Designing a nanobody against a blue copper domain protein

The target is a blue (type 1) copper domain-containing protein from Gammaproteobacteria.

Target sequence: MPNKSRARFITSIFILAFSFGVAQAGEHEIGMAGWEFNPAELTITAGETVVWYNDDDTNHDIAFEIEFENAPTLEKPHKVRSTKRYAMTFNQPGIYRYTCKIHRDYDMKGVIIVKEADK

Starting nanobody, numbered sequentially along the chain: QVQLQESGGGLVQAGGSLRLSCAASGNISSDYIAGWYRQAPGKERELVAGIKNPDNTKYADSVKGRFTISRDNAKNTVYLQMNSLKPEDTAVYYCAVIEYNKVNPNRWVRYWGQGTQVTVSS

Computed backbone of the complex, before any changes:
């Protein structure tokens, strides 16, 4: 029972590989002000980049709840000063929860949901 | 194009109360987020209380149980009721509003008031 319909995924993989080339410019913005990330929940595809902008006159930071790669953690958060930005590329599918440690008492938190790229 | 006007500051004895008001005018969305910040001499400006809607309020630990933030949507006004005031509450208090950027809704626009002095004598 040879099934050649699975071989047609090669065309889809080629399209996603082309989309990966186009998606290298794909960036997702998150604004920070007060005690809020905007958006607080963001879904992206593996290989895409997230850029946090501090739209505030005060400092904010970014700290992930789990360790992965060189991501900032609660022990070593990344401070984003007023008007500055911070960028990360997410290569692995998963759910990445983070907080502003400065404003943890105000429940300033977000989540990046990274979906698999198509084969 | 959004203007914020604070009022209600002044000199008060320790243990006293004050109510700060922040009237917003101009073209502001109905779903803005508001907060009160304070800045004491030699310190950075710090969030004291924030309100997203009547059931979603946040407070600094140092003011929990003493301060209450609220808003009156009909008057487009945000309040900070400050009870059991202490000398360490002495600061300039600033009203702030953040709303979604109209061009890029993944970003924020922040507006500040001019500030109102609160002085708590011992």
């Amino acid at each position: 029972m040879p099934n050649k319909s699975r071989a047609r995924f090669i065309t889809s993989i080629f399209i996603l590989a082309f989309s990966f080339g186009v998606a290298q410019a794909g960036e997702h913005e998150i604004g920070m002000a007060g005690w809020e990330f905007n958006p607080a929940e963001l879904t992206i595809t593996a290989g895409e980049t997230v850029v946090w902008y501090n739209d505030d006159d005060t400092n904010h930071d970014i700290a992930f709840e789990i360790e992965f790669e060189n991501a900032p953690t609660l022990e070593k958060p990344h401070k984003v000063r007023s008007t500055k930005r911070y960028a990360m590329t997410f290569n692995q599918p998963g759910i990445y929860r983070y907080t502003c440690k400065i404003h943890r008492d105000y429940d300033m938190k977000g989540v990046i949901i990274v979906k698999e790229a198509d084969k | 194009q959004v203007q914020l006007q604070e009022s209600g500051g002044g000199l008060v004895q320790a243990g006293g109360s004050l109510r700060l008001s922040c009237a917003a005018s101009g073209n502001i969305s109905s779903d803005y987020i508001a907060g009160w910040y304070r800045q004491a001499p030699g310190k950075e400006r710090e969030l004291v209380a924030g309100i997203k809607n009547p059931d979603n309020t946040k407070y600094a630990d140092s003011v929990k149980g003493r301060f209450t933030i609220s808003r009156d949507n009909a008057k487009n006004t945000v309040y900070l009721q400050m009870n059991s005031l202490k000398p360490e509450d002495t600061a300039v208090y600033y009203c702030a509003v953040i709303e979604y950027n109209k061009v890029n809704p993944n970003r924020w626009v922040r507006y500040w008031g001019q500030g109102t002095q609160v002085t708590v004598s011992s």

None of these binders has been made or tested, and all structures and binding effects are computed predictions.

1. What happens when the binder's Arg107, in CDR3, is changed to Asn? The mutation is predicted to weaken binding greatly. Arginine packs against the target's Tyr53 and Asp55, forms a salt bridge with Asp55, and hydrogen-bonds to Asn38 through its backbone. With short, neutral asparagine no reliable binding pose emerges, which suggests that arginine's reach and charge matter. The starting design remains the baseline.

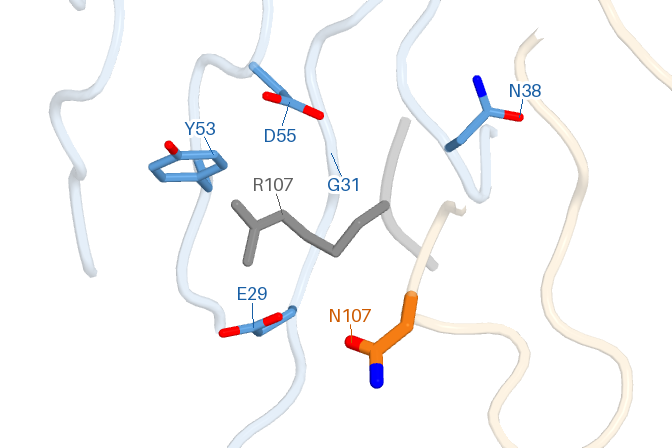
Arg107 to Asn near the target's Tyr53 and Asp55, with the old side chain gray, the new one orange and target residues blue. These views use one predicted model apiece and draw its polar contacts as dashes; the description keeps to bonds found in a majority of the models.

2. How does the binder fare with Asn106 to Ile, also in CDR3? It is predicted to bind more weakly, so the baseline stays. Isoleucine keeps the packing on the target's Glu29 and Pro39, adds Ile30, and makes a backbone hydrogen bond to Asn38. However, the backbone pairing with the target's Gly31 disappears, perhaps because the branched side chain shifts the loop.

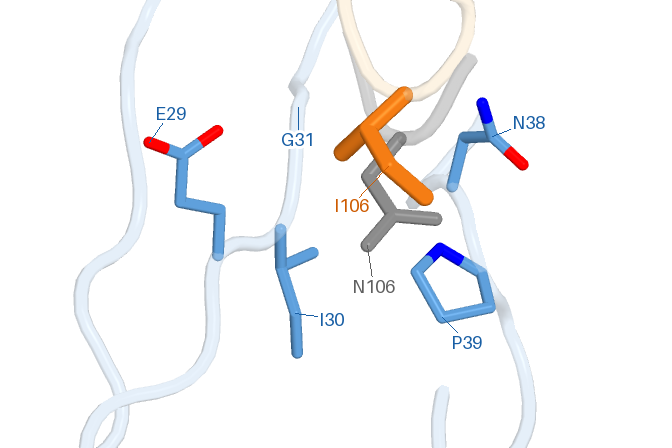
Asn106 to Ile beside the target's Glu29, Ile30, Gly31 and Pro39.

3. What does Asn104 to Lys do in the same loop? Predicted binding is about the same, and the mutation is not kept. Asparagine hydrogen-bonds to the target's Glu29, whereas lysine finds no lasting partner. The binder's Asn106 and Arg107 pick up interactions with Glu29, which may compensate.

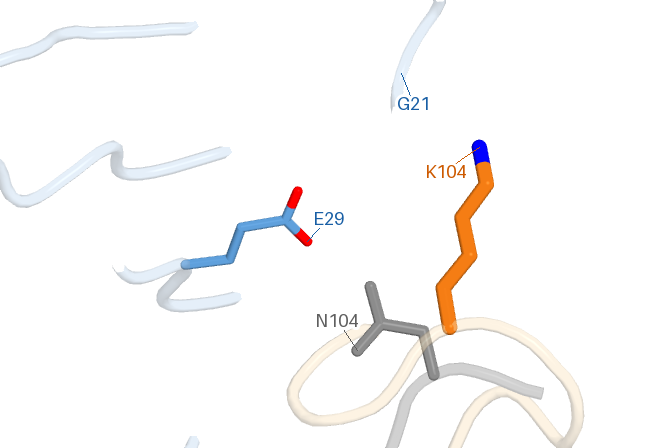
Asn104 to Lys with the target's Gly21 and Glu29.

4. What comes of pairing Ile33 to Pro in CDR1 with Arg107 to Tyr in CDR3? This design is predicted to bind far more weakly and is set aside. It has no dependable pose. Ile33 normally rests on the target's Trp35 and Glu36, and proline could distort its loop, while tyrosine cannot replace the salt bridge to the target's Asp55. Either mutation could be responsible.

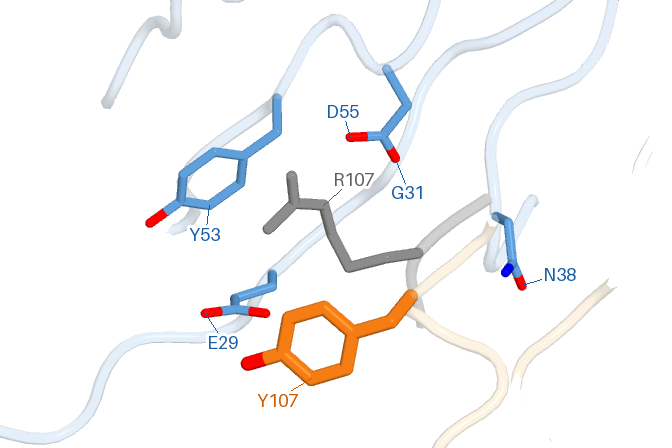
Arg107 to Tyr, laid onto the earlier design's pose, near the target's Tyr53 and Asp55.

5. And what of Gly35 to Ala in CDR1 together with Arg107 to Asp? The pair is predicted to weaken binding severely, leaving the baseline unchanged. Again the pose is uncertain. The binder's Gly35 only grazes the target's Trp35, and its role is not isolated. Aspartate would put a negative charge near the target's Asp55, plausibly turning attraction into repulsion.

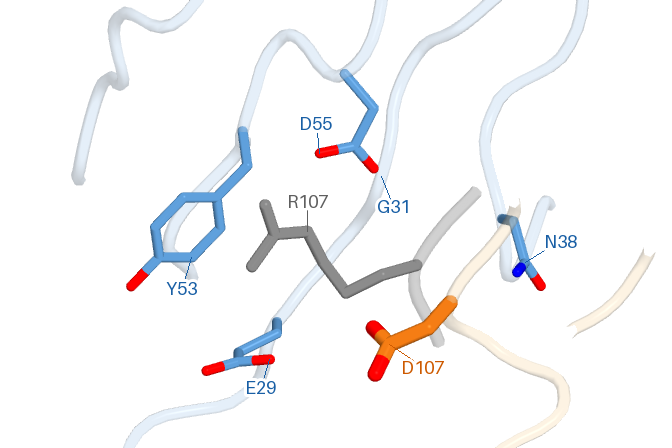
Arg107 to Asp, laid onto the earlier design's pose, near the target's Tyr53 and Asp55.

6. What follows from Trp108 to Phe and Arg110 to Lys, both in CDR3? Together they are predicted to strengthen binding, and this design becomes the baseline. Phenylalanine gives up tryptophan's hydrogen bond to the target's Gly31 but still covers Gly31, Met32, Ala33, Glu36, Asn38 and Asp55. Lysine keeps the salt bridge to the target's Asp56 and also packs against it. The binder's Asn106 and Arg107 gain polar contacts with the target's Glu29, so the loop may sit better, though neither mutation can be credited alone.

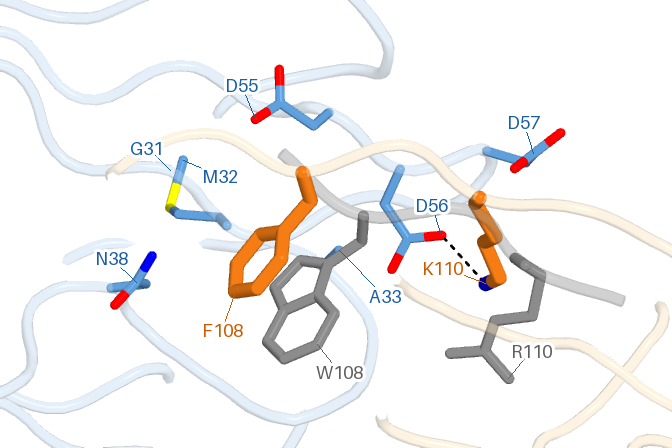
Trp108 to Phe and Arg110 to Lys with the target's Gly31, Met32, Ala33, Asp55 and Asp56.

7. How does Asn104 to Lys behave alongside its CDR3 neighbor, Pro105 to His? The design is predicted to bind much more weakly and is dropped. The hydrogen bonds from position 104 to the target's Glu29 and from the backbone of 105 to Asn38 both vanish, as does a distant one from the binder's Leu47 to the target's Tyr106. Lys104 alone was neutral on the earlier baseline, so suspicion falls on histidine or the combination.

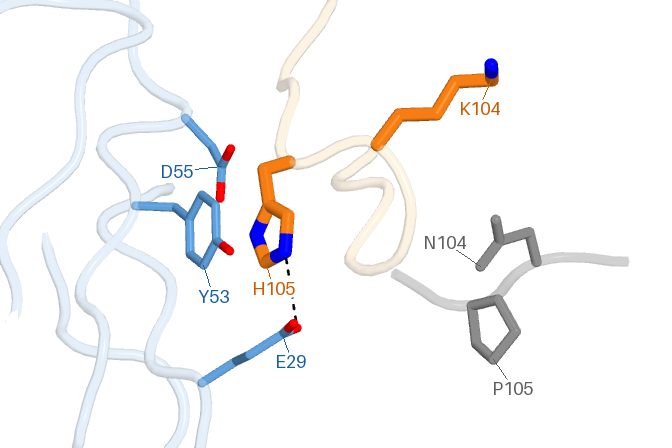
Pro105 to His and Asn104 to Lys, with the old binder laid onto the new pose, near the target's Glu29, Tyr53 and Asp55.

8. What is the effect of Phe108 to Ile in CDR3? It is predicted to weaken binding sharply, so phenylalanine stays. Isoleucine touches most of the same target residues, missing only Glu36, and the binder's Arg107 loses its salt bridge to Glu29. These changes seem modest for so large an effect. A flat ring probably fits this surface more closely than a smaller, branched side chain.

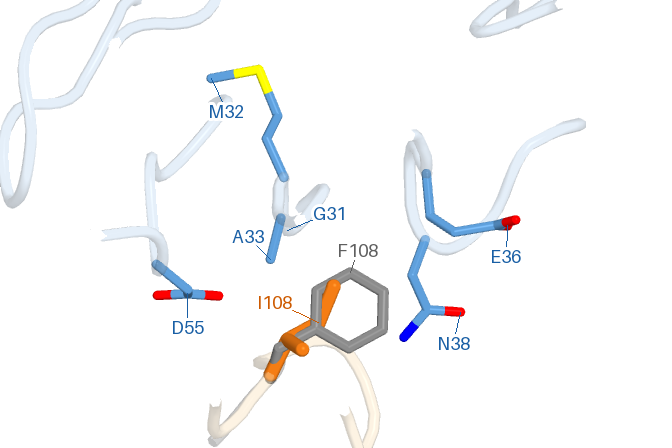
Phe108 to Ile against the target's Gly31, Met32, Ala33, Glu36, Asn38 and Asp55.

9. Where do Tyr100 to Phe and Asn101 to Asp, in CDR3, leave the binder? Its predicted binding is essentially unchanged, and the baseline holds. Phenylalanine packs on the target's Asn38 as tyrosine does, so the hydroxyl appears dispensable. Position 101 makes no steady contact in either form, and the binder's Arg107 loses its bridge to the target's Glu29 without evident cost.

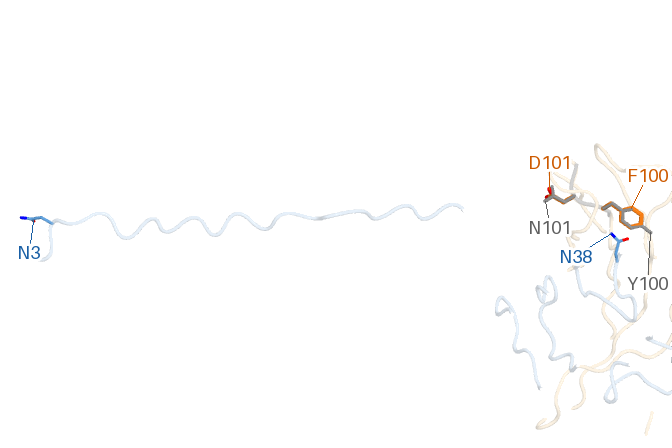
Tyr100 to Phe and Asn101 to Asp with the target's Asn3 and Asn38.

10. What about Pro105 to Tyr on its own in CDR3? This is predicted to make little difference to binding and is not carried forward. The hydrogen bond to the target's Asn38 comes from the backbone and survives the swap. Neither proline's rigidity nor its small size seems essential, so bulk alone would not explain the histidine design.

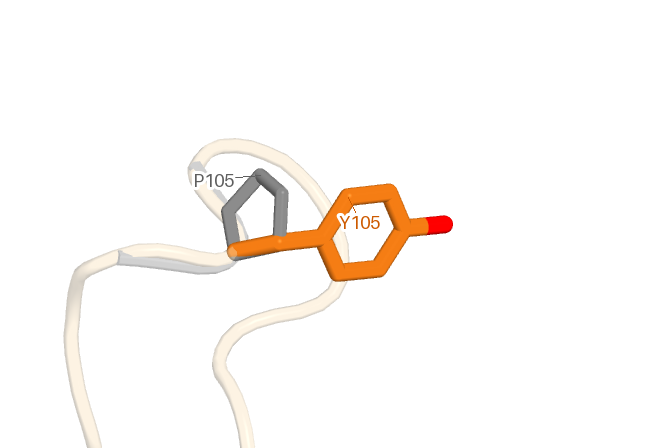
Pro105 to Tyr, with no target residue close enough to be drawn.

11. How does the binder respond to Ile33 to Arg in CDR1? It is predicted to bind more tightly, making this the new baseline. In the previous baseline, isoleucine packs only on the target's Trp35. Arginine keeps that contact, reaches Glu36 and forms a salt bridge with it. A long side chain with a positive tip seems well suited to an aromatic residue next to an acidic one.

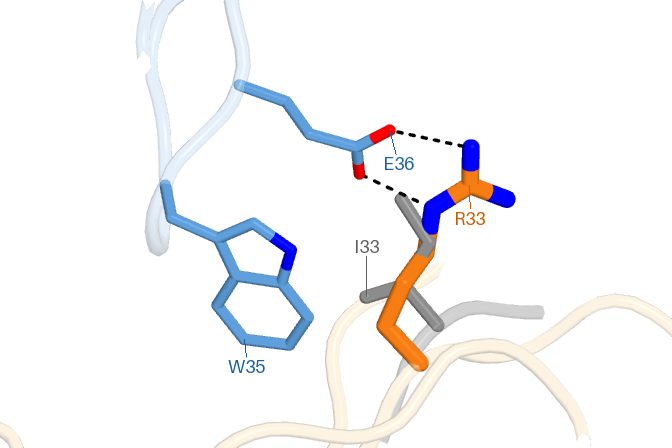
Ile33 to Arg beside the target's Trp35 and Glu36.

12. What results from Gly50 to Gln and Tyr59 to Trp, both in CDR2? They are predicted to weaken binding substantially, and neither is kept. Glutamine packs on the target's Trp35, which glycine only brushes, while position 59 stays marginal. Although the binder's Lys58 and Lys110 gain contacts, its Arg33 leaves Trp35 and its Leu47 loses hold of the target's Tyr106. The added bulk may push the surfaces out of register.

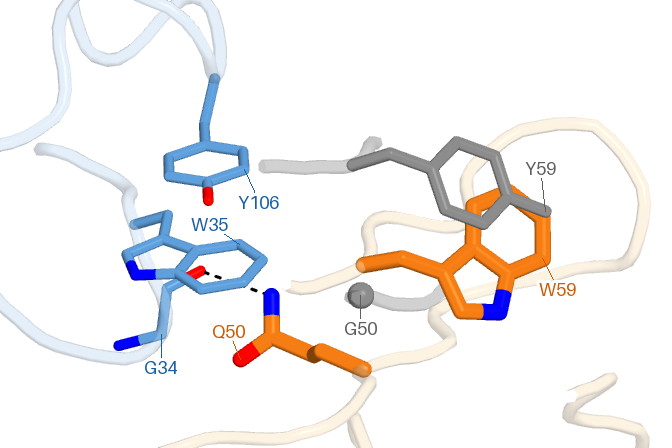
Gly50 to Gln and Tyr59 to Trp near the target's Gly34, Trp35 and Tyr106.

13. What if Lys52 to Thr in CDR2 is combined with Asn106 to Thr in CDR3? The design is predicted to bind more weakly, and the baseline stands. Thr52 trades a salt bridge with the target's Glu36 for packing on Trp35. Thr106 still hydrogen-bonds to the target's Glu29, Gly31 and Asn38 but no longer rests on Pro39. Either loss could account for the result.

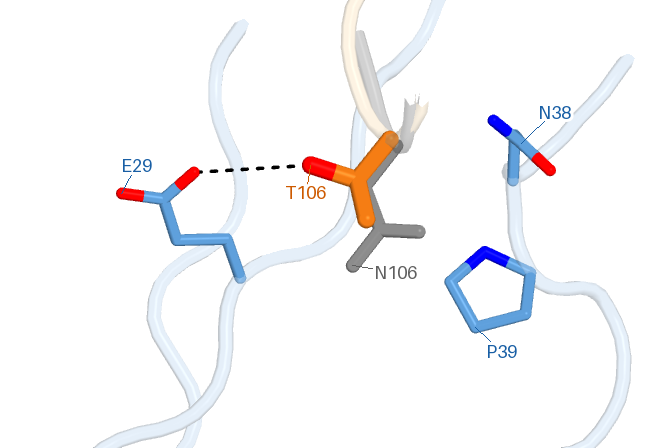
Asn106 to Thr near the target's Glu29, Asn38 and Pro39.

14. How does Phe108 to Glu play out in CDR3? Much weaker binding is predicted, and phenylalanine again stays. Glutamate retains contact with the target's Ala33 and Asn38 but no longer covers Gly31 and Met32. It also brings a negative charge close to the target's Asp55, so lost packing and repulsion probably act together.

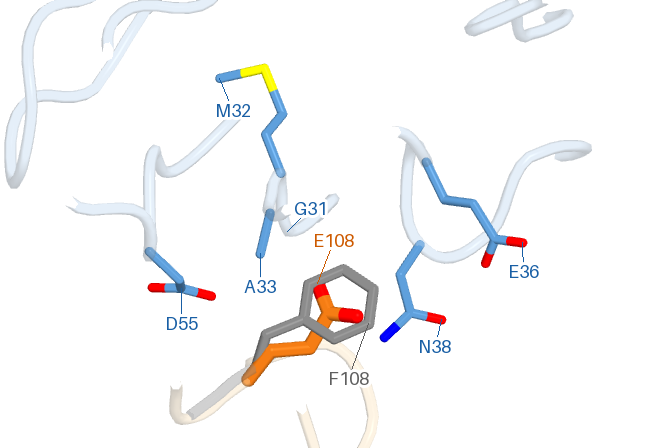
Phe108 to Glu with the target's Gly31, Met32, Ala33, Asn38 and Asp55.

15. What do Gly50 to Phe in CDR2 and Tyr100 to Gln in CDR3 do together? They are predicted to weaken binding greatly and are discarded. Phenylalanine presses on the target's Gly34 and Trp35, while glutamine hardly reaches Asn38. As with Gln50, the binder's Arg33 comes off the target's Trp35 and its Leu47 comes off Tyr106. The repeated pattern suggests crowding at position 50, although neither design changes it alone.

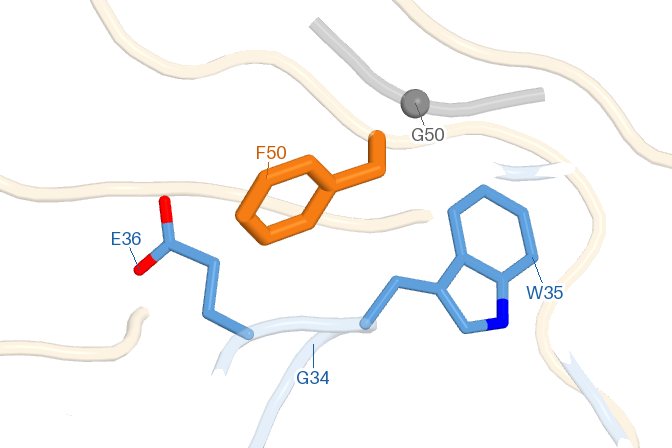
Gly50 to Phe beside the target's Gly34, Trp35 and Glu36.

16. What happens with Arg33 to Tyr in CDR1 plus Tyr59 to Leu in CDR2? This binder is predicted to bind far more weakly, so the baseline is retained. Tyr33 still packs on the target's Trp35 and Glu36, but a hydrogen bond replaces the salt bridge. Leu59, like the tyrosine before it, only skims the target. The lost charge is a plausible cause, though position 59 may also support the nanobody's own structure.

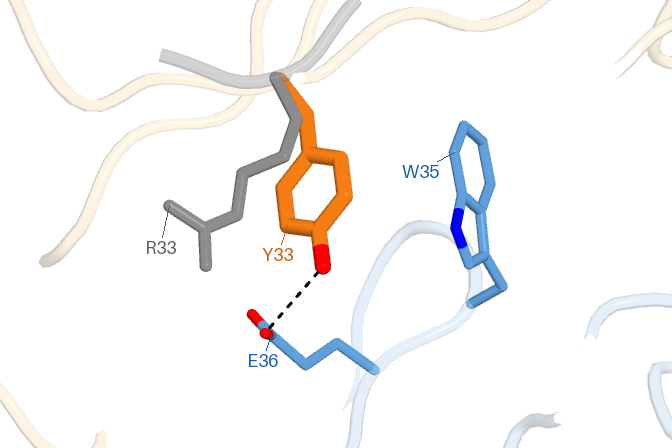
Arg33 to Tyr beside the target's Trp35 and Glu36.

17. How does Ala34 to Pro in CDR1 affect the binder? It is predicted to weaken binding drastically and is not adopted. Alanine makes only glancing contact with the target's Trp35, and proline makes no steady contact. Yet the binder's neighboring Arg33 loses its packing on Trp35, suggesting that proline disturbs the backbone that positions it.

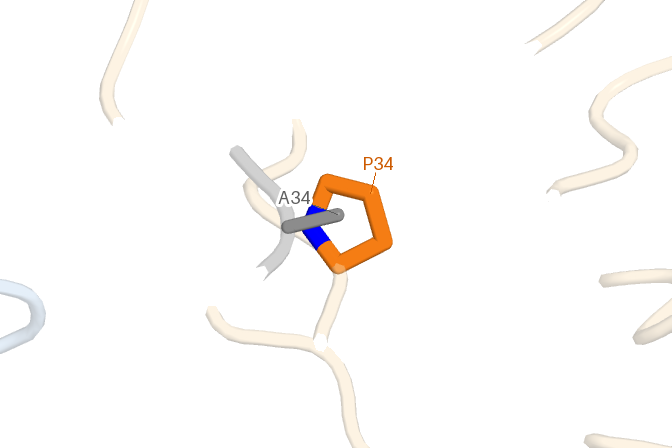
Ala34 to Pro, with no target residue close enough to be drawn.

18. What does Lys110 to Met do in CDR3? The mutation is predicted to strengthen binding and joins the baseline. Methionine gives up the salt bridge to the target's Asp56 but still packs on that residue and now reaches Ala33. In the framework, the binder's Tyr37 and Arg45 meet the target's Thr58, and its Glu44 hydrogen-bonds to Asn59. Nonpolar packing and a slightly different seating may outweigh the lost charge pair.

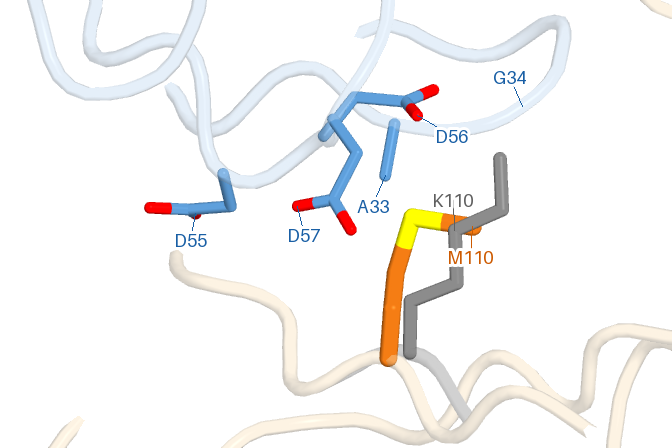
Lys110 to Met near the target's Ala33, Asp55 and Asp56.

The best design overall carries Ile33 to Arg, Trp108 to Phe and Arg110 to Met, the last by way of lysine. It has a confidently modelled interface and is predicted to bind far more tightly than the starting nanobody.

Final sequence: QVQLQESGGGLVQAGGSLRLSCAASGNISSDYRAGWYRQAPGKERELVAGIKNPDNTKYADSVKGRFTISRDNAKNTVYLQMNSLKPEDTAVYYCAVIEYNKVNPNRFVMYWGQGTQVTVSS

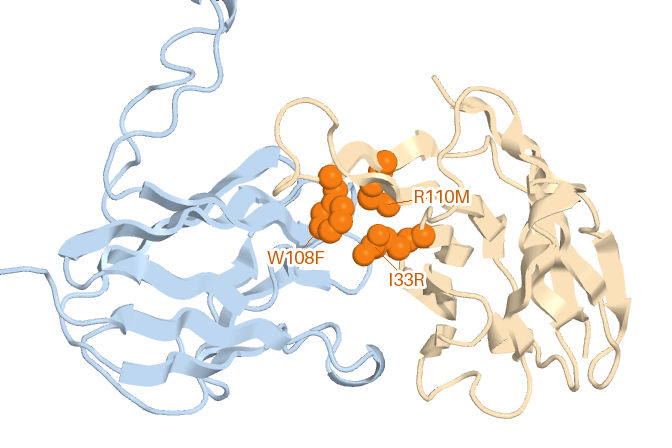
The final complex, with the target pale blue, the binder pale orange and side chains that differ from the start as orange spheres.

For this target, the predictions favor a CDR3 anchored by Arg107 against the target's Tyr53 and Asp55, and by an aromatic ring at 108 across the target's Gly31 to Ala33. The binder's Asn106 is worth keeping for its polar contacts, and methionine suits position 110 between the target's Ala33 and Asp56. Positive side chains at binder positions 33 and 52 pair with the target's Glu36, while the framework's Leu47 holds against Trp35 and Tyr106. Binder positions 101, 104 and 105 accept some substitutions, though not every combination.

The predictions disfavor replacing the binder's Arg107, putting isoleucine or glutamate at 108, and placing proline at 34. Bulk at position 50 also looks risky, apparently because its new contacts displace existing ones around the target's Trp35 and Tyr106.